Biochemist: What is the target, and where does the binder sit on it?

Structural biologist: It is a TIGR04076 family protein, possibly just one domain of it. The binder, a nanobody, is modelled against several strands and their neighbouring loops. All the structures and effects on binding here are computed estimates, and none is a measurement.

Biochemist: The target sequence is: MANEILAVEAKVLSQKGSCALGHKVGDVVKFTEYGVEGQICIHALYSMLPAVFAMLFDAHFPWLDNPDVKTHACPDAHNPVVFEISRIRKA

The starting nanobody, numbered sequentially rather than by an antibody scheme, is: EVQLVESGGGLVQTGGSLRLSCTASGSISDLFHMGWYRQVPGTQYELVAGILDDGRTNYEDSVKGRFTISRDNAKNTLYLQMNSLKPEDTGMYYCAGAREGSDRLSWGQGTQVTVSS

Predicted starting complex, target first:
């Protein structure tokens, strides 16, 4: 039985080329029902929000082996920042 | 589709070492990201160590200097060398990987690591 979902986090896994916002591998953005903590490029944010929202409310995407962790590339076709999006659960 | 199988877990004393292996049914050279995740049941999955297709690695702070991730594309195998093990390293360890452009991680079945005091 999985513990309560407290948040969803997006962590930068890779960054190729220059990012205008300056995203670095290891940077974390945290999402809760109260808002967003941290800075994130608006295009990356827009593209990931449907998944983040669903994951905050316990969605199970049928194509994922593990519904608690997925990857997400921002929509820059040439220099994408790739994020790990994961559920954070009560200890 | 890549199938991943972990091995090398077990019971070890504090201060000991283990080497985890993750063997793939297909080529791992296509995997942009591979990593070792650990979980204590019920809690979140934690990326302990990751390695990208260009060789860059990243480590969770609590394991830096003690754990080393590596990949051998010729053998389709990902490794985690775990040294100076502590009781807090106890958990189920999973190998996972993703292809570039995919939002899907493929996961292994997991291998248990238990570190006794």
């Amino acid at each position: 039985m999985a513990n309560e979902i407290l948040a969803v986090e997006a962590k930068v896994l890779s960054q190729k080329g220059s990012c205008a916002l300056g995203h670095k591998v290891g940077d974390v953005v945290k999402f809760t029902e109260y808002g967003v903590e941290g800075q994130i490029c608006i295009h990356a944010l827009y593209s990931m929000l449907p998944a983040v929202f669903a994951m905050l409310f316990d969605a199970h995407f049928p194509w994922l082996d593990n519904p608690d962790v997925k990857t997400h590339a921002c929509p820059d076709a040439h220099n994408p920042v790739v994020f790990e999006i994961s559920r954070i659960r009560k200890a | 589709e890549v199938q991943l199988v972990e091995s090398g877990g077990g019971l070890v004393q504090t201060g000991g070492s283990l080497r985890l292996s993750c063997t793939a049914s297909g080529s791992i050279s296509d995997l942009f990201h591979m990593g070792w995740y650990r979980q204590v049941p019920g809690t979140q999955y934690e990326l302990v160590a990751g390695i990208l297709d260009d060789g860059r690695t990243n480590y969770e702070d609590s394991v830096k200097g003690r754990f080393t991730i590596s990949r051998d594309n010729a053998k389709n195998t990902l490794y985690l060398q775990m040294n100076s093990l502590k009781p807090e390293d106890t958990g189920m360890y999973y190998c996972a990987g993703a292809r570039e452009g995919s939002d899907r991680l493929s996961w292994g079945q997991g291998t248990q690591v238990t570190v006794s005091s």

Which residues meet?

Structural biologist: The binder's CDR3 lies along target Trp63 and Val69 to Thr71, and reaches Lys16. CDR1 and CDR2 rest on target Leu13, Ser14 and Val82. The framework also takes part, meeting target Glu84, the loop around Asn66 and both chain ends.

Biochemist: The first trial mutates binder arginine 56 to tyrosine and serine 106 to lysine. What is the impact on binding strength?

Structural biologist: Predicted strength is about the same, so the starting design remains the current lead. In CDR2, Arg56 only grazes the target, whereas Tyr56 packs on target Val25. In CDR3, Lys106 turns a glancing contact with target Asp65 into a salt bridge. Binder Phe32 gains target Lys16, but binder Leu105 loses target Thr71. The new contacts bring no net benefit.

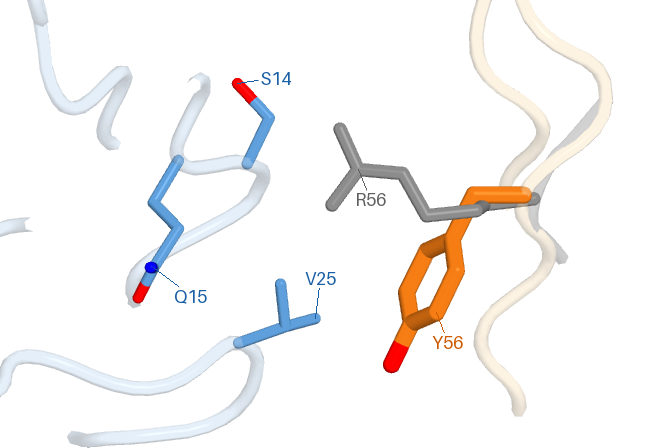
Arginine 56 to tyrosine near target Ser14, Gln15 and Val25, with the old side chain gray, the new one orange and target residues blue. Dashes in these pictures mark polar contacts in a single prediction; some don't hold up in repeat predictions, and the text doesn't count them.

Biochemist: What happens to binding with leucine 105 to proline?

Structural biologist: It likely drops sharply. Leu105, in CDR3, packs against target Val69 and Thr71, and the variant has no reliable placement. Proline reaches less far and constrains the backbone, which may deform the loop.

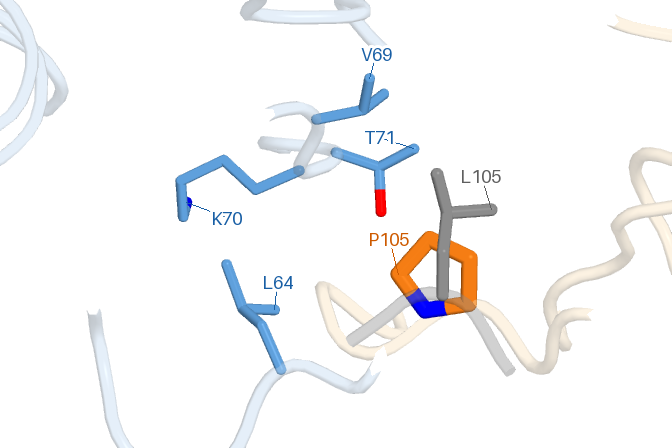
Leucine 105 to proline, with target Leu64, Val69, Lys70 and Thr71.

Biochemist: Do leucine 52 to isoleucine and arginine 104 to phenylalanine disrupt association?

Structural biologist: Yes, association is predicted to weaken. Leu52 in CDR2 rests on target Ser14, and Arg104 in CDR3 on target Trp63. The variant's position is uncertain, so either the altered branching or the lost charge could be responsible.

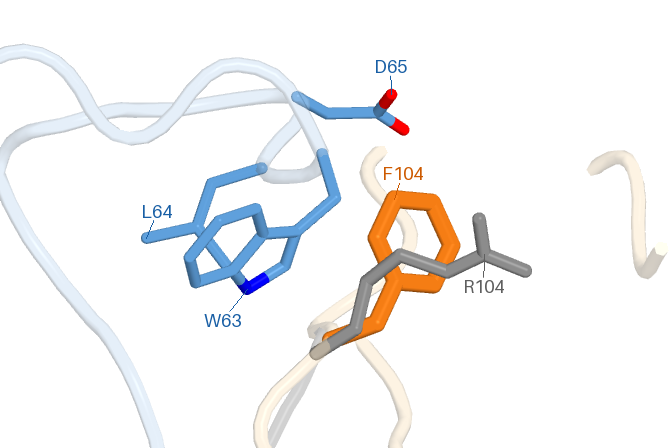
Arginine 104 to phenylalanine, with target Trp63, Leu64 and Asp65.

Biochemist: After histidine 33 to tryptophan and leucine 105 to arginine, does binding go down?

Structural biologist: Yes, predicted binding falls a long way, with no convincing docking. His33 in CDR1 normally packs on target Leu13, where tryptophan may fit poorly. Arginine would bring a charge to Leu105's place beside target Val69, near the positive Lys70.

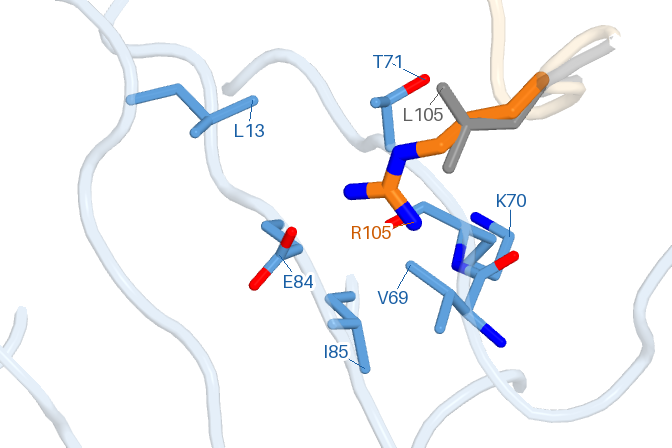
Leucine 105 to arginine, laid onto the earlier design's pose, with target Leu13, Val69, Lys70, Thr71, Glu84 and Ile85.

Biochemist: Is complex formation favoured or disfavoured by leucine 52 to threonine with alanine 98 to serine?

Structural biologist: Strongly disfavoured, in the prediction. Leu52 packs on target Ser14, while Ala98 in CDR3 just brushes target Thr71. Both replacements are more polar and might weaken packing, but no dependable complex emerges to show it.

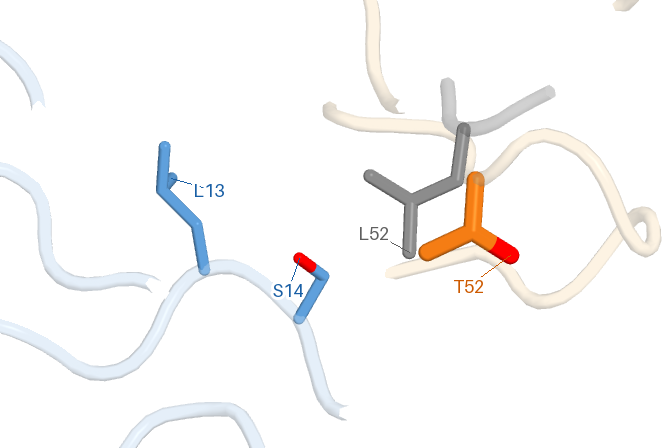
Leucine 52 to threonine, with target Leu13 and Ser14.

Biochemist: Is the binder improved by histidine 33 to valine and aspartate 103 to tyrosine?

Structural biologist: It appears not; modelled binding is far worse and the orientation unresolved. Asp103 in CDR3 forms a salt bridge with target Lys70, which neutral tyrosine cannot make. Valine may also fail to replace His33's packing on target Leu13.

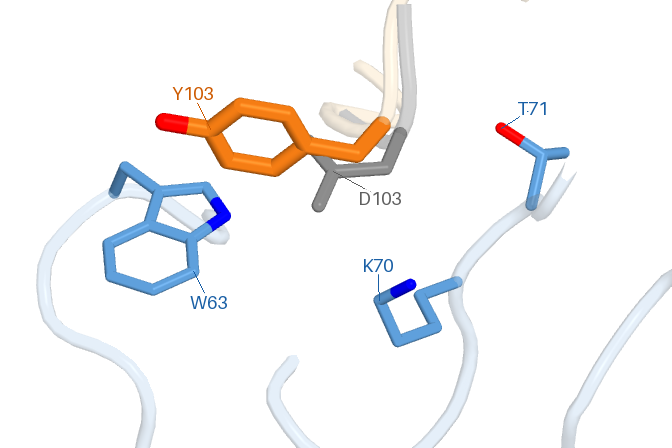
Aspartate 103 to tyrosine, laid onto the earlier design's pose, with target Trp63, Lys70 and Thr71.

Biochemist: How do leucine 52 to methionine and glutamate 100 to methionine affect binding strength?

Structural biologist: Expected strength decreases greatly, and the binder finds no clear position. The mutations remove the charge that pairs CDR3's Glu100 with target Lys16 and reshape the side chain against target Ser14. Every replacement of Leu52 has fared badly, though always alongside another mutation.

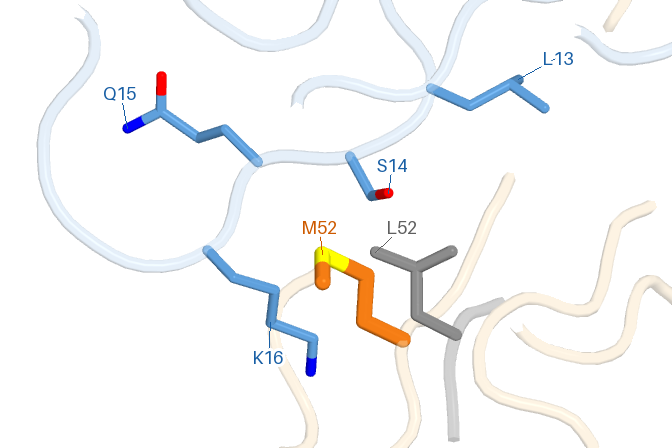
Leucine 52 to methionine, with target Leu13, Ser14, Gln15 and Lys16.

Biochemist: What happens when arginine 56 to glutamine accompanies aspartate 103 to tyrosine?

Structural biologist: Binding likely goes down, and the modelled arrangement is unreliable. Arg56 only skims target Ser14, Gln15 and Val25, so I suspect the loss of Asp103's bridge to target Lys70, although the trial does not isolate it.

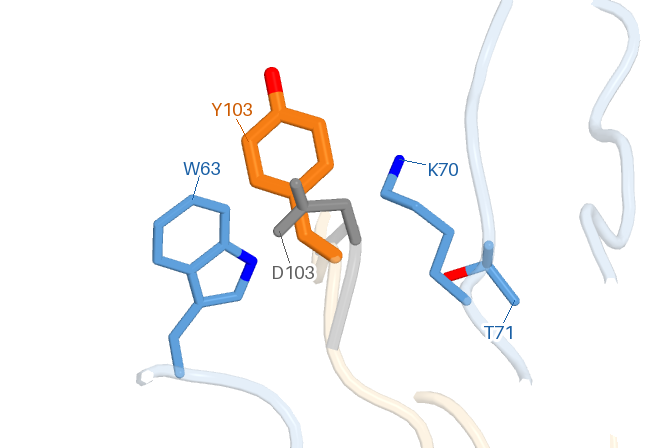
Aspartate 103 to tyrosine, with target Trp63, Lys70 and Thr71.

Biochemist: Is association disrupted by serine 102 to glutamine with aspartate 103 to histidine?

Structural biologist: Yes, severely, according to the prediction, which settles on no trustworthy complex. Ser102 in CDR3 hydrogen-bonds to target Thr71 through backbone, a contact that a longer side chain might disturb. Histidine, meanwhile, lacks the negative charge that Asp103 offers target Lys70.

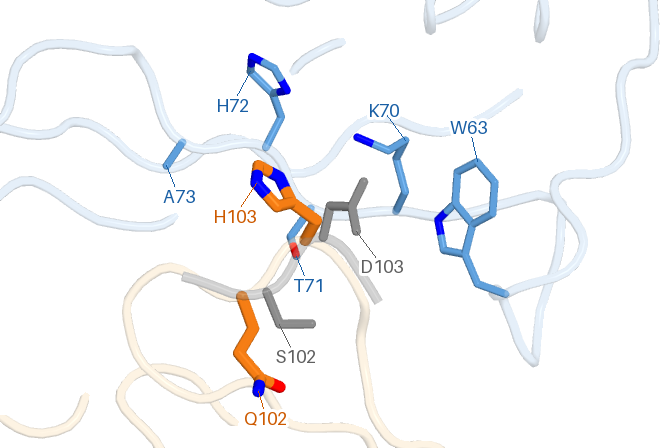
Serine 102 to glutamine and aspartate 103 to histidine, with target Trp63 and Lys70 through Ala73.

Biochemist: Does binding fall after histidine 33 to arginine and arginine 56 to threonine?

Structural biologist: Yes, it is predicted to fall, with the docking left in doubt. Arg56 has little contact to lose. His33's compact ring may suit the nonpolar target Leu13 better than a long, charged chain does, but that is an inference.

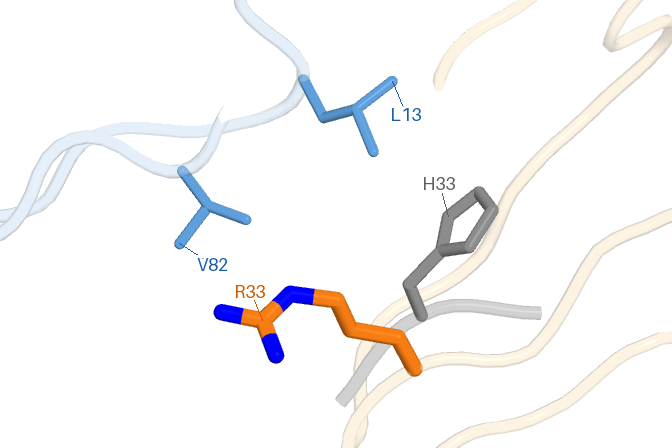
Histidine 33 to arginine, with target Leu13 and Val82.

Biochemist: Do arginine 56 to glutamate and alanine 98 to valine favour or disfavour the complex?

Structural biologist: They are predicted to favour it, and this becomes the current lead. Glu56 only grazes target Val25, and Val98, like the alanine, only grazes target Thr71. Elsewhere, binder Asp103 gains packing on target Trp63, while binder Glu100 loses its bridge to Lys16. The contacts do not really explain the gain, and neither mutation can claim it alone.

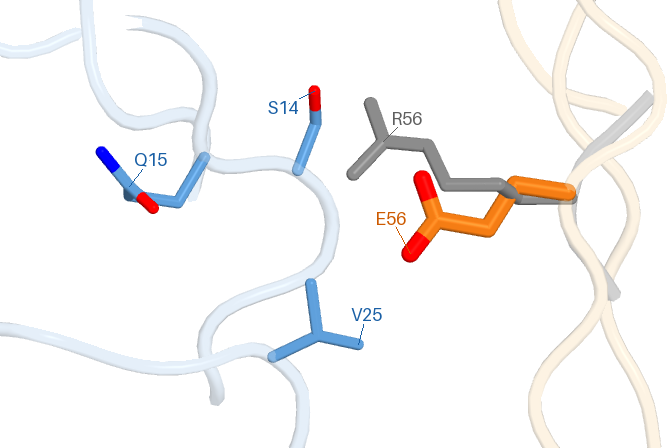
Arginine 56 to glutamate, with target Ser14, Gln15 and Val25.

Biochemist: Do aspartate 103 to serine and leucine 105 to phenylalanine improve that lead?

Structural biologist: It appears not; predicted binding worsens. In the current lead, Asp103 bridges to target Lys70, packs on and hydrogen-bonds to Trp63, and pairs backbone to backbone with Thr71. Ser103 makes only faint contacts. Phe105 extends leucine's packing from target Val69 to Lys70 and Thr71, but that seemingly cannot make up for the aspartate.

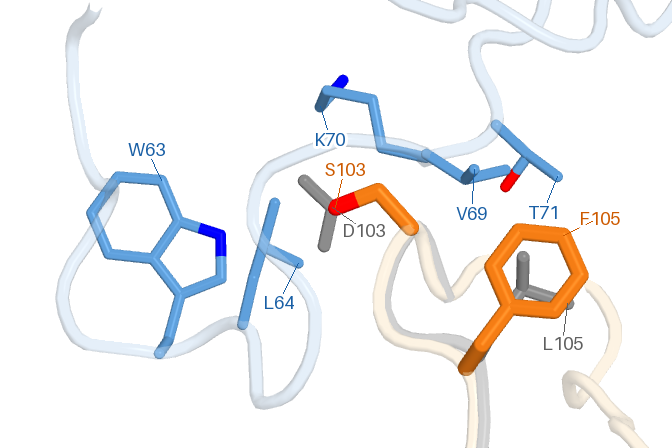
Aspartate 103 to serine and leucine 105 to phenylalanine, with target Trp63, Leu64, Val69, Lys70 and Thr71.

Biochemist: What is the impact of histidine 33 to glutamine with leucine 105 to phenylalanine?

Structural biologist: Computed binding strength decreases steeply, with no credible placement. His33 packs on target Leu13, and Leu105 on target Val69. Since phenylalanine fitted in the previous trial, suspicion leans toward losing the histidine, without proof.

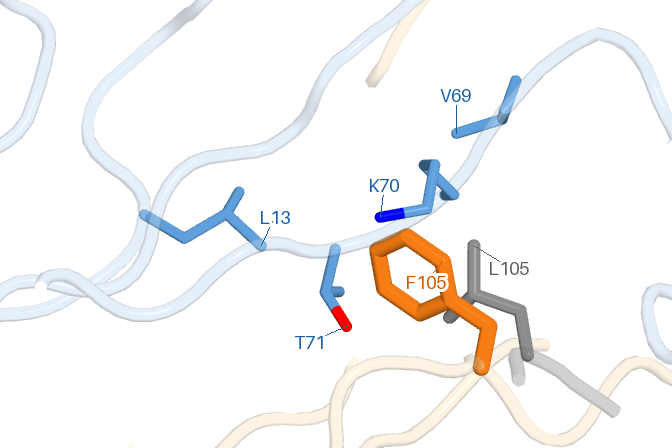
Leucine 105 to phenylalanine, with target Leu13, Val69, Lys70 and Thr71.

Biochemist: What happens to binding with aspartate 54 to tyrosine and leucine 105 to asparagine?

Structural biologist: It likely goes far down, and the geometry is uncertain. In the current lead, Asp54 of CDR2 forms a salt bridge with target Lys16. Tyrosine removes that charge, while the small, polar asparagine probably covers target Val69 less well than leucine.

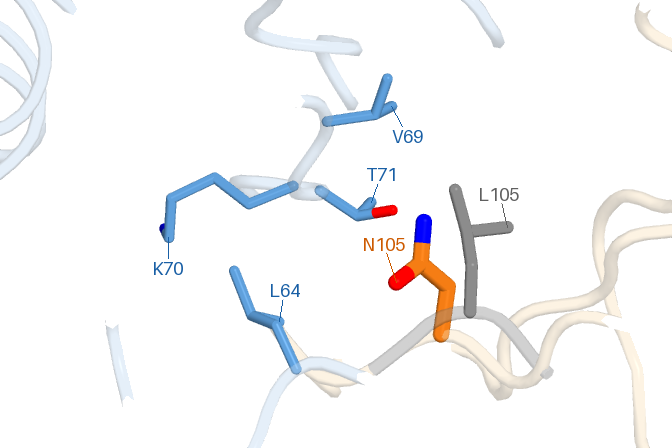
Leucine 105 to asparagine, with target Leu64, Val69, Lys70 and Thr71.

Biochemist: Do aspartate 54 to isoleucine and serine 106 to aspartate disrupt association?

Structural biologist: Yes, the predicted disruption is large and leaves no well-defined complex. Again the bridge from Asp54 to target Lys16 is forfeited. Ser106 lies at the edge of target Asp65, so an aspartate there could add repulsion between like charges.

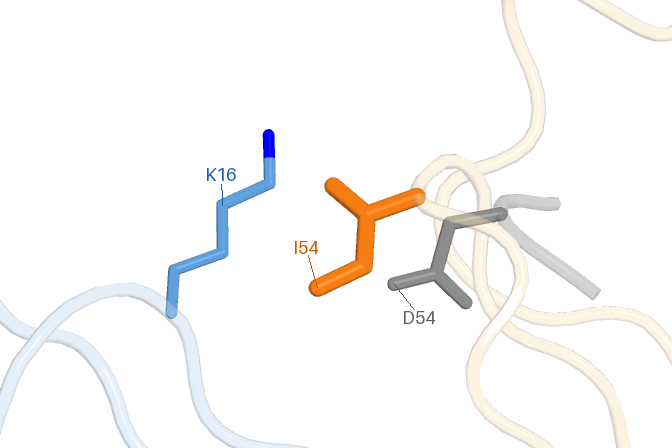
Aspartate 54 to isoleucine, with target Lys16.

Biochemist: After leucine 105 to tyrosine, does binding go down?

Structural biologist: No, it is predicted to go up, and the tyrosine joins the current lead. Leucine packs on target Val69, whereas tyrosine covers Val69, Lys70 and Thr71 and hydrogen-bonds to Glu84. Binder Asp103 also gains packing on target Thr71. This lone mutation earns the credit, plausibly because the ring spans the strand while its hydroxyl reaches an acceptor, a bond phenylalanine cannot offer.

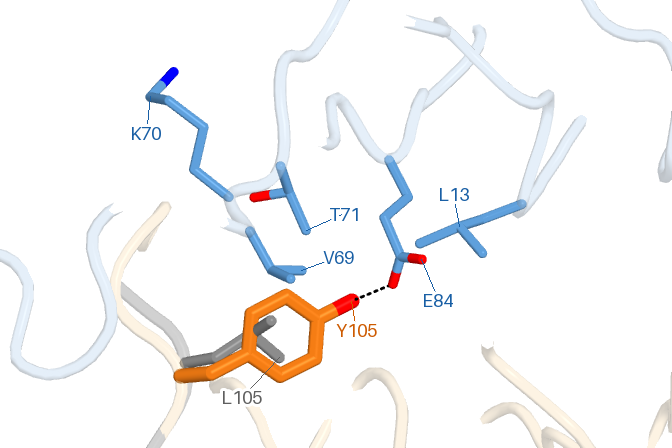
Leucine 105 to tyrosine, with target Leu13, Val69, Lys70, Thr71 and Glu84.

Biochemist: Is complex formation favoured or disfavoured by asparagine 58 to methionine with arginine 104 to lysine?

Structural biologist: Favoured, by prediction, so both enter the current lead. In CDR2, Asn58 packs on target Val25, and Met58 adds Leu13, a nonpolar pair that should suit it. Lys104 gives up arginine's packing and hydrogen bond with target Trp63, but keeps the packing on Leu64 and the salt bridge to Asp65. Binder Val98 now packs on target Thr71 and binder Tyr105 on Glu84, while binder Tyr45 loses target Asp68. The two mutations' shares cannot be separated.

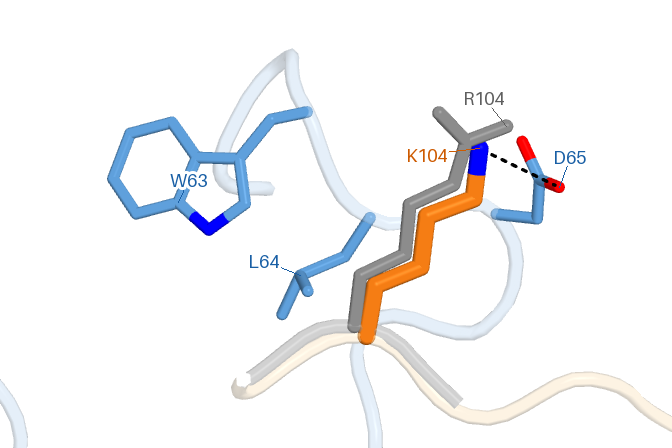
Arginine 104 to lysine, with target Trp63, Leu64 and Asp65.

Biochemist: Is the binder improved by phenylalanine 32 to serine and tyrosine 105 to glutamine?

Structural biologist: It appears not; expected binding worsens. Phe32 in CDR1 packs on target Ser14 and Val82, but serine holds no lasting contact. Gln105 keeps only target Thr71, losing Val69, Lys70 and Glu84. Binder Val98 and Asp103 also lose packing on Thr71. Binder His33 picks up target Ser14 and Val82, and binder Tyr37 gains Val69, apparently too little to replace the aromatic rings.

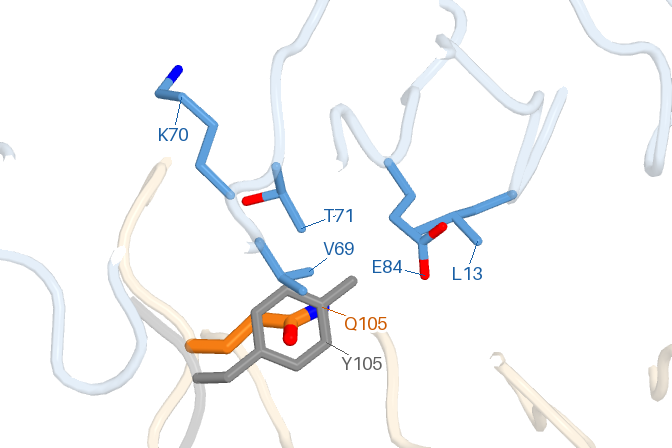
Tyrosine 105 to glutamine, with target Leu13, Val69, Lys70, Thr71 and Glu84.

Biochemist: Which design comes out best overall?

Structural biologist: The one carrying Glu56, Met58, Val98, Lys104 and Tyr105. It is predicted to bind far better than the starting design, though confidence in its interface is only moderate.

Its sequence is: EVQLVESGGGLVQTGGSLRLSCTASGSISDLFHMGWYRQVPGTQYELVAGILDDGETMYEDSVKGRFTISRDNAKNTLYLQMNSLKPEDTGMYYCAGVREGSDKYSWGQGTQVTVSS

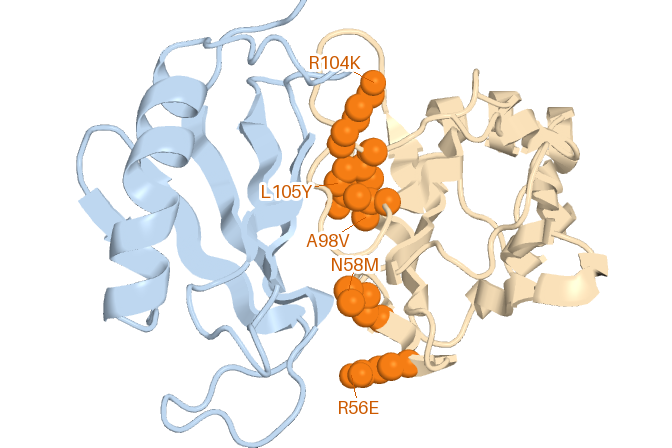
The whole final complex, with the target pale blue, the binder pale orange and side chains that differ from the start as orange spheres.

Biochemist: So what does this target want from a binder?

Structural biologist: The predictions favour a CDR3 fitted to the target strand from Val69 to Thr71. The clearest preference is tyrosine at binder position 105, packing there and hydrogen-bonding to target Glu84. Beside it, they favour aspartate at 103 for target Lys70 and Trp63, and a positive side chain at 104 for target Asp65.

On the neighbouring surface, formed by target Leu13, Ser14, Val25 and Val82, they favour keeping binder Phe32, His33 and Leu52, with a nonpolar methionine at 58. Binder framework residues Tyr37, Gly42 to Tyr45 and Trp107 supply further contacts, but no trial varies them.

The predictions argue against proline at binder position 105 and, less directly, against asparagine, glutamine or arginine there, removing the acids at 54 or 103, and placing an acid next to target Asp65. Apart from proline and tyrosine at 105, these preferences rest on paired mutations, so they remain tentative.